User: The target is the HTH crp-type domain-containing protein from Eubacteriales.

Target sequence: MLNIVSMKNISLTQKIEFTSKRTTREKLLAYLATEAKKSGSSHFCIPFNRQELADYLSVERSAMSAELSKLRDDGVLKFHKNQFDLL

Starting minibinder: SVKEAIELFKKYEKEFLELIKKGDEKALDELRKKAFEEFRKAGPLSKLIYYIAFGQSGKEILKERKKLSEEEIVKRFERHYNFGIEILKQLQ

Modelled complex:
């Protein structure tokens, strides 16, 4: 069991890691939401293919593709190449 | 609208958390479907943010629930909730 000082240090470190550390899902969401807002439309295009987007977000392509597939399968998003539709 | 989505986040916050802590998968799925429809009416961008912040993330916390203390469940849930709110505020 952590003592009070160790718990404080772990909590501060965890809080910093949470705010500075984004999952693939969170990075992808932030990017797509920003691009949709910028376009002013639920249909928008991005300037990246999948590998370029993964590189830009600093994520693994396979993990990013899995997250995109989940969004599509649940009826949240549709996409083809660089074109996206928020559903 | 973004304002509607923020109000919906607040509306559903505690009920999602309690169901995740209980491990009530059936009730959680029902709540997710109900919330999904309300967020959809608030707009497709709001729906996307809801899906990540509550829909998928809540389900994932539930799957790992047995390995987590209640404190860890609350921390993970609050992280996702705060992230969703942060994104919504940035889009205002």
């Amino acid at each position: 069991m952590l003592n009070i000082v160790s718990m404080k240090n772990i909590s501060l470190t965890q809080k910093i890691e949470f705010t500075s550390k984004r999952t693939t899902r969170e990075k992808l969401l932030a990017y797509l939401a920003t691009e949709a807002k910028k376009s002013g439309s639920s249909h928008f295009c991005i300037p990246f293919n999948r590998q370029e987007l993964a590189d830009y977000l600093s994520v693994e392509r396979s993990a990013m593709s899995a997250e995109l597939s989940k969004l599509r399968d649940d009826g949240v998003l549709k996409f083809h190449k660089n074109q996206f539709d928020l559903l | 609208s973004v304002k509607e989505a923020i109000e919906l986040f607040k509306k559903y916050e505690k009920e999602f958390l309690e169901l995740i802590k209980k491990g009530d998968e059936k009730a959680l799925d029902e709540l997710r479907k109900k919330a999904f429809e309300e967020f959809r009416k608030a707009g497709p961008l709001s729906k996307l943010i809801y899906y990540i912040a509550f829909g998928q993330s809540g389900k994932e916390i539930l799957k790992e629930r047995k390995k987590l203390s209640e404190e860890e469940i609350v921390k993970r849930f609050e992280r996702h909730y705060n992230f969703g709110i942060e994104i919504l505020k940035q889009l205002q």

Expert: All structures and binding outcomes here are computed predictions, with no measurements behind them.

User: What does Q56Y do to the binder?

Expert: Predicted binding stays about the same, so the starting design remains the running best. Gln56, in helix 3, rests against target Arg25. Tyrosine keeps that contact, reaches target Lys70 and Leu71, and hydrogen-bonds to Asp74 and the Lys70 backbone, without evident benefit.

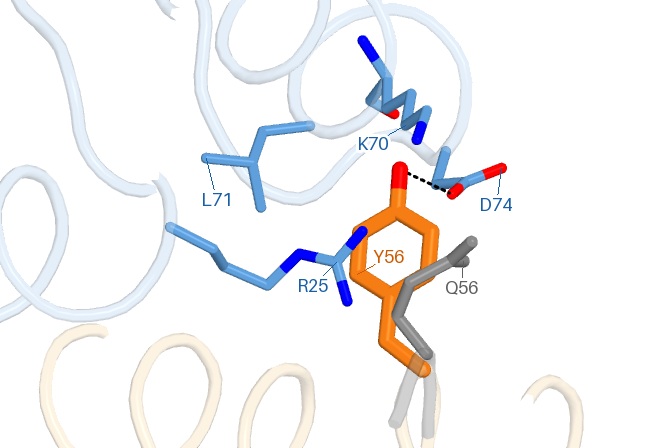
Q56Y, with the old side chain gray, the new one orange, and target Arg25, Lys70, Leu71 and Asp74 blue. In every panel, a dashed line is a polar contact in that particular model; only those that persist from model to model count as bonds in the text.

User: And Q56R?

Expert: Expected affinity is essentially unchanged. Arginine only grazes target Arg25, while binder Leu48 trades target Leu71 and Val76 for Leu32 and Ala33. Gln56 stays.

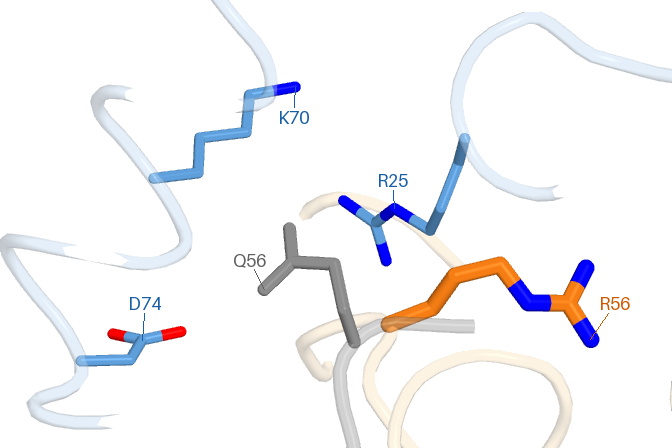
Q56R beside target Arg25, Lys70 and Asp74.

User: What about K47L, Y50W and Q90N together?

Expert: This variant is predicted to boost binding and becomes the running best. Binder Lys47 hydrogen-bonds to the target backbone at Gly75 and Leu87; leucine instead lies against target Val76. Trp50 joins it there, whereas Tyr50 has no stable contact. Position 90 has none before or after. Covering the nonpolar valine may help, but no single mutation can take the credit.

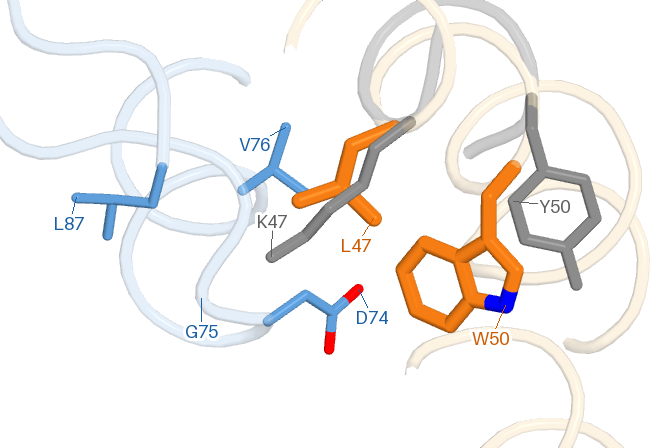
K47L and Y50W with target Asp74, Gly75, Val76 and Leu87.

User: How do L47Y and L91Y fare as a pair?

Expert: The predicted effect is negative, so both leucines stay. Binder Tyr47 still meets target Val76. Tyr91, in helix 4, retains contact with target Ala33 and Lys37 but hydrogen-bonds to Thr34 in place of Lys37. The salt bridge from binder Arg32 to target Asp74 also disappears. Either mutation could be responsible.

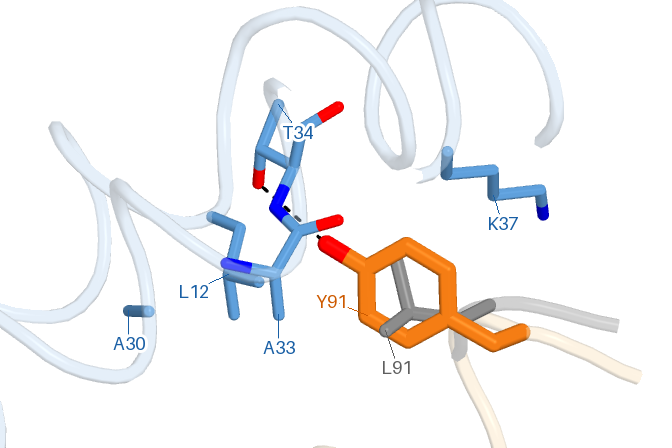
L91Y near target Ala33, Thr34 and Lys37.

User: What happens with F83R?

Expert: It is expected to reduce affinity sharply and is dropped. Phe83, in helix 4, lies against target Arg22 and Glu26, and with arginine no reliable complex emerges. Losing the ring and putting a positive charge near Arg22 are plausible causes.

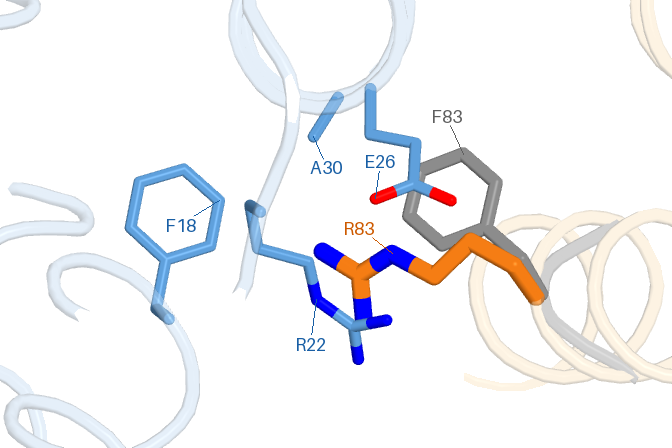
F83R laid onto the earlier design's pose, with target Arg22, Glu26 and Ala30.

User: And L47W with F83W?

Expert: The predicted effect is strongly negative, and neither is kept. Binder Leu47 normally touches target Val76, and Phe83 touches Arg22 and Glu26, but this variant cannot be placed with confidence. Tryptophan may be too bulky at one or both sites.

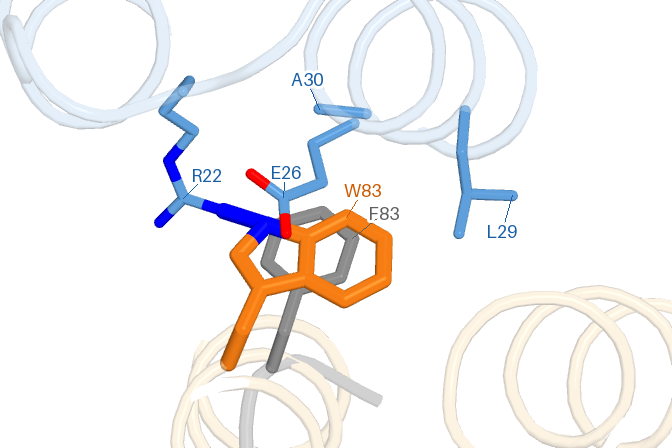
F83W with target Arg22, Glu26, Leu29 and Ala30.

User: What does I87L do?

Expert: It is expected to enhance affinity and joins the running best. Binder Ile87, in helix 4, contacts target Ala30; leucine reaches both Ala30 and Ala33. Branching farther from the backbone probably fits these small residues better, although binder Arg32 loses its salt bridge.

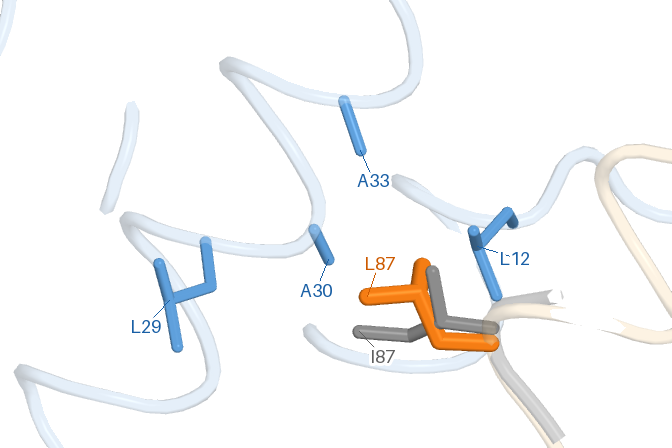
I87L facing target Leu29, Ala30 and Ala33.

User: How about F83V?

Expert: This mutation is predicted to diminish binding, so Phe83 stays. Valine keeps the contact with target Glu26 but loses Arg22. Its short side chain probably covers too little of the surface that the ring spans.

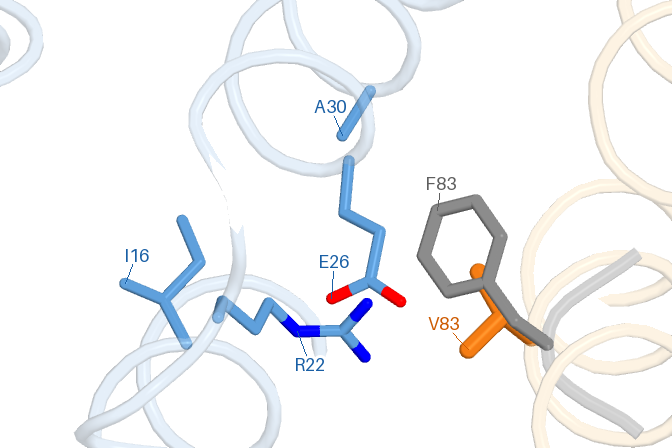
F83V beside target Arg22, Glu26 and Ala30.

User: And L48R?

Expert: It is expected to reduce affinity greatly and is set aside. Leu48, in helix 3, sits against target Leu29 and Ala33, while the arginine variant has no dependable binding arrangement. Burying a charge in this hydrophobic patch is likely to be costly.

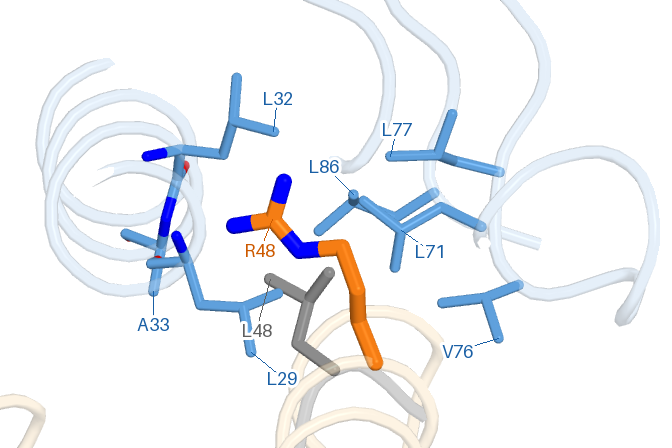
L48R laid onto the earlier design's pose, among target Leu29, Leu32, Ala33, Val76 and Leu86.

User: What comes of Q56H?

Expert: The predicted effect is positive, making this the running best. In the preceding design, binder Gln56 touches target Lys70. Histidine keeps that contact and hydrogen-bonds to target Asp74, and binder Arg32 regains its salt bridge. Tyr56 also bonds to Asp74 without benefit, so the bond alone seems insufficient; histidine's compact shape or the intervening mutations may matter.

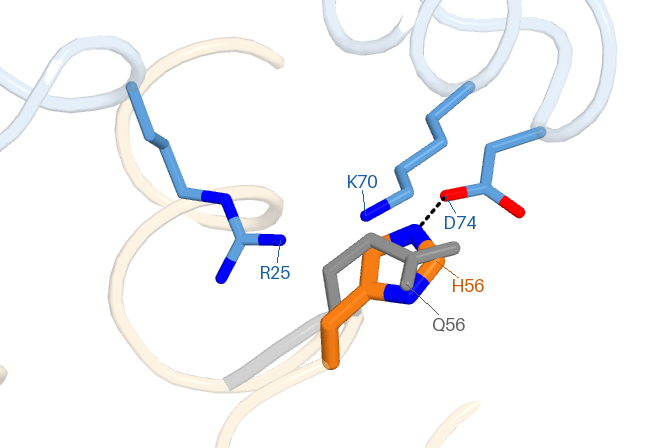
Q56H with target Arg25, Lys70 and Asp74.

User: What about E86L?

Expert: It is predicted to diminish binding severely and is not kept. Glu86, in helix 4, forms a salt bridge with target Arg22, which leucine hardly reaches. Elsewhere, binder Arg32 and Trp50 lose target Asp74, and binder Leu47 loses Val76. A nonpolar side chain may suit this polar spot poorly.

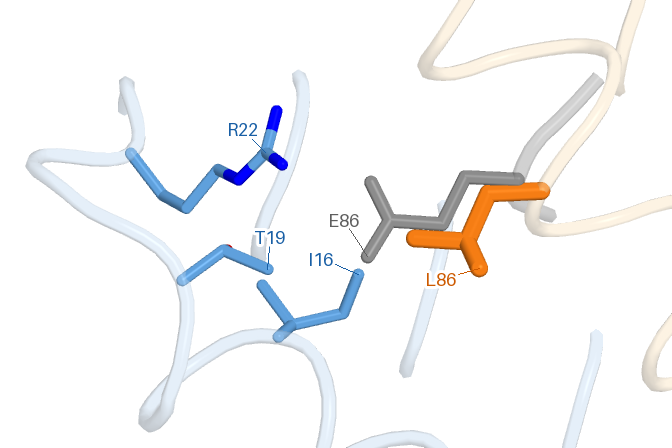
E86L near target Ile16, Thr19 and Arg22.

User: How does L48Y fare?

Expert: Its predicted effect is negative, so the running best stands. Binder Leu48 here contacts target Ala33 and Leu86, and tyrosine adds Leu29 and Val76. However, binder Leu45, Tyr51 and Glu86 lose target Ala33, Val76 and Arg22, respectively. The ring may crowd its present neighbors, or its hydroxyl may be awkward to bury.

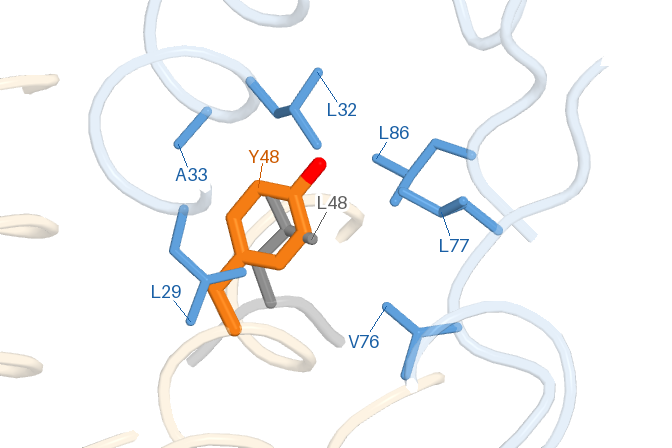
L48Y among target Leu29, Ala33, Val76 and Leu86.

User: And E86Q?

Expert: The predicted effect is neutral, and Glu86 stays. Glutamine gives up the salt bridge to target Arg22 and finds no lasting replacement. The bridge therefore looks dispensable, and its loss alone does not explain E86L. Staying polar may count for more.

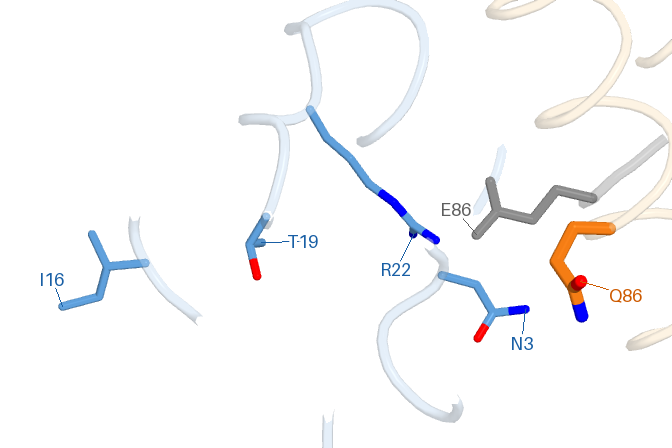
E86Q near target Ile16, Thr19 and Arg22.

User: What do Y51F and E60Y do together?

Expert: They are expected to reduce affinity drastically, and both are dropped. In helix 3, Tyr51 nestles among target Arg25, Leu29, Lys70, Leu71 and Val76 and hydrogen-bonds to Glu67, while binder Glu60 pairs with Arg25. The variant yields no trustworthy complex. Removing the hydroxyl, the charge or both could be the cause.

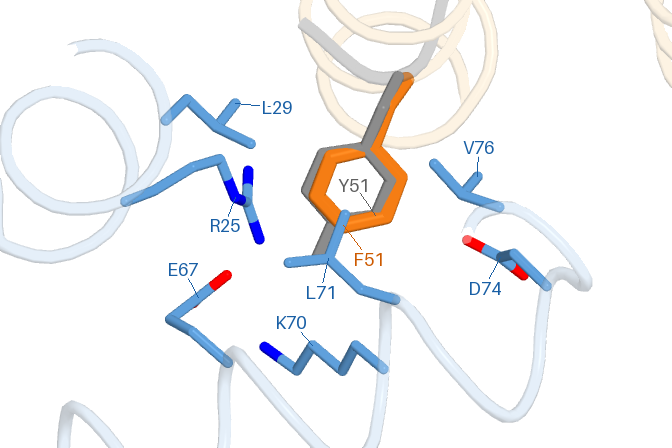
Y51F laid onto the earlier design's pose, with target Arg25, Glu67, Lys70 and Leu71.

User: How about L45V?

Expert: It is predicted to diminish binding, so Leu45 remains. Both side chains touch target Ala33 from helix 3, so the local contact offers no explanation. The cost may be indirect, since binder Arg32 and Trp50 lose target Asp74, and binder Leu47 loses Val76.

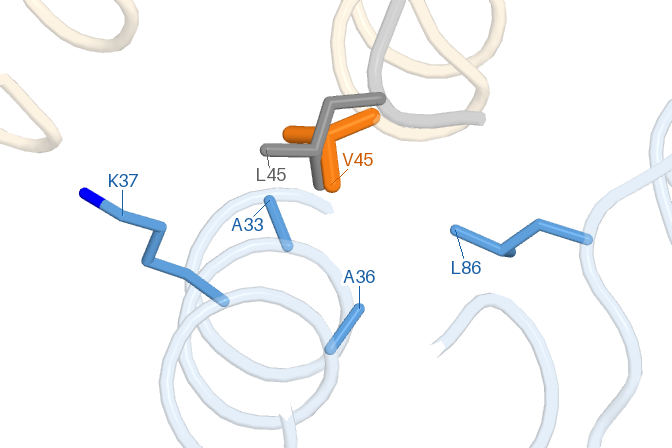
L45V beside target Ala33, Ala36, Lys37 and Leu86.

User: What about L48F with I52A?

Expert: The pair is predicted to boost binding greatly and becomes the running best. Where binder Leu48 meets target Ala33 and Leu86, phenylalanine also reaches Leu29, Leu32, Val76 and Leu77. Binder Ile52 presses on target Leu29, which alanine merely brushes. Unlike Tyr48, this ring has no hydroxyl to bury, and Ala52 may give it room, though the two contributions cannot be separated.

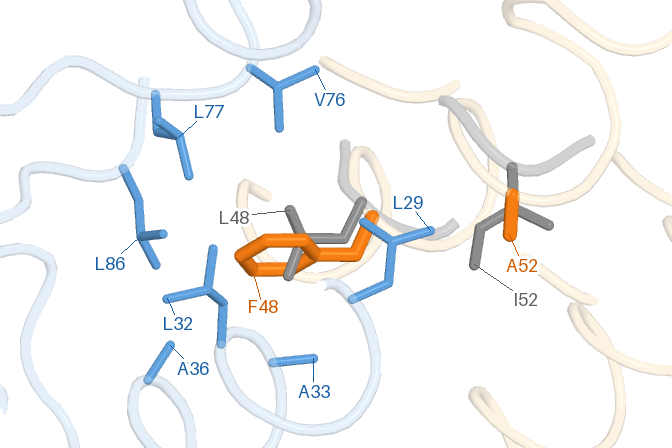
L48F and I52A among target Leu29, Leu32, Ala33, Val76, Leu77 and Leu86.

User: And L91Y alone?

Expert: The predicted effect is strongly negative, so Leu91 stays. Leucine contacts target Ala33 and Lys37, and its backbone hydrogen-bonds to Lys37. Tyrosine shifts from Ala33 to Ala36 and loses that bond, as it also does alongside L47Y. The larger ring may unseat this end of helix 4.

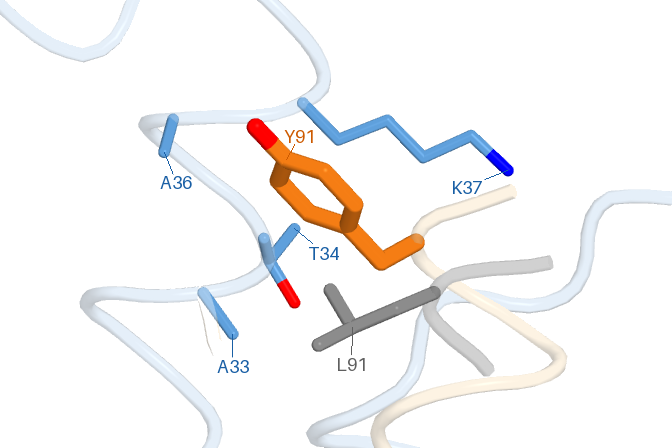
L91Y with target Ala33, Thr34, Ala36 and Lys37.

User: Which design is best overall?

Expert: The variant carrying K47L, L48F, Y50W, I52A, Q56H, I87L and Q90N. It is expected to enhance affinity greatly over the start, and its interface is modelled with confidence.

Final sequence: SVKEAIELFKKYEKEFLELIKKGDEKALDELRKKAFEEFRKAGPLSLFIWYAAFGHSGKEILKERKKLSEEEIVKRFERHYNFGIELLKNLQ

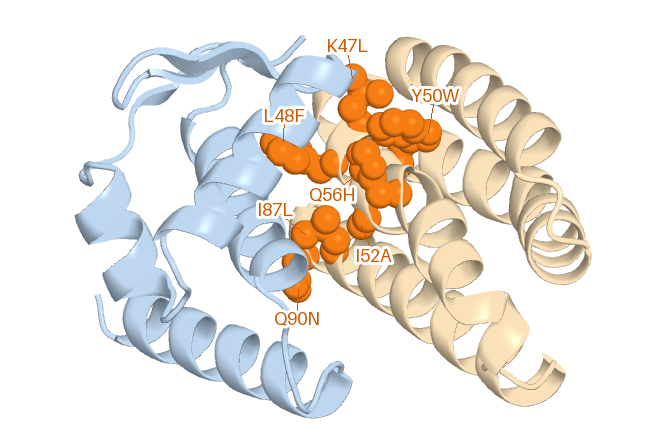
The whole final complex, with the target pale blue, the binder pale orange and side chains that differ from the start as orange spheres.

User: What does this target want from a binder?

Expert: The predictions favor a hydrophobic center carried by binder helices 3 and 4. Phe48, paired with a small Ala52, fills the target patch around Leu29, Leu32 and Leu77, while binder Leu47, Trp50 and Tyr51 cover target Val76. Among the side chains compared, phenylalanine is preferred at binder position 83, and leucine at 45, 87 and 91.

Around that center, the favored design has polar partners: binder His56 and Arg32 for target Asp74, Tyr51 for target Glu67, Glu60 for target Arg25 and Lys70, and Arg79 for target Glu26. Binder position 86 accepts glutamate or glutamine.

The predictions disfavor arginine at 48 or 83, valine at 45 or 83, leucine at 86, and tyrosine at 91 or, with Ile52 present, at 48. They also count against the pairs L47W with F83W and Y51F with E60Y. Shape and polarity appear to matter more than simply adding contacts.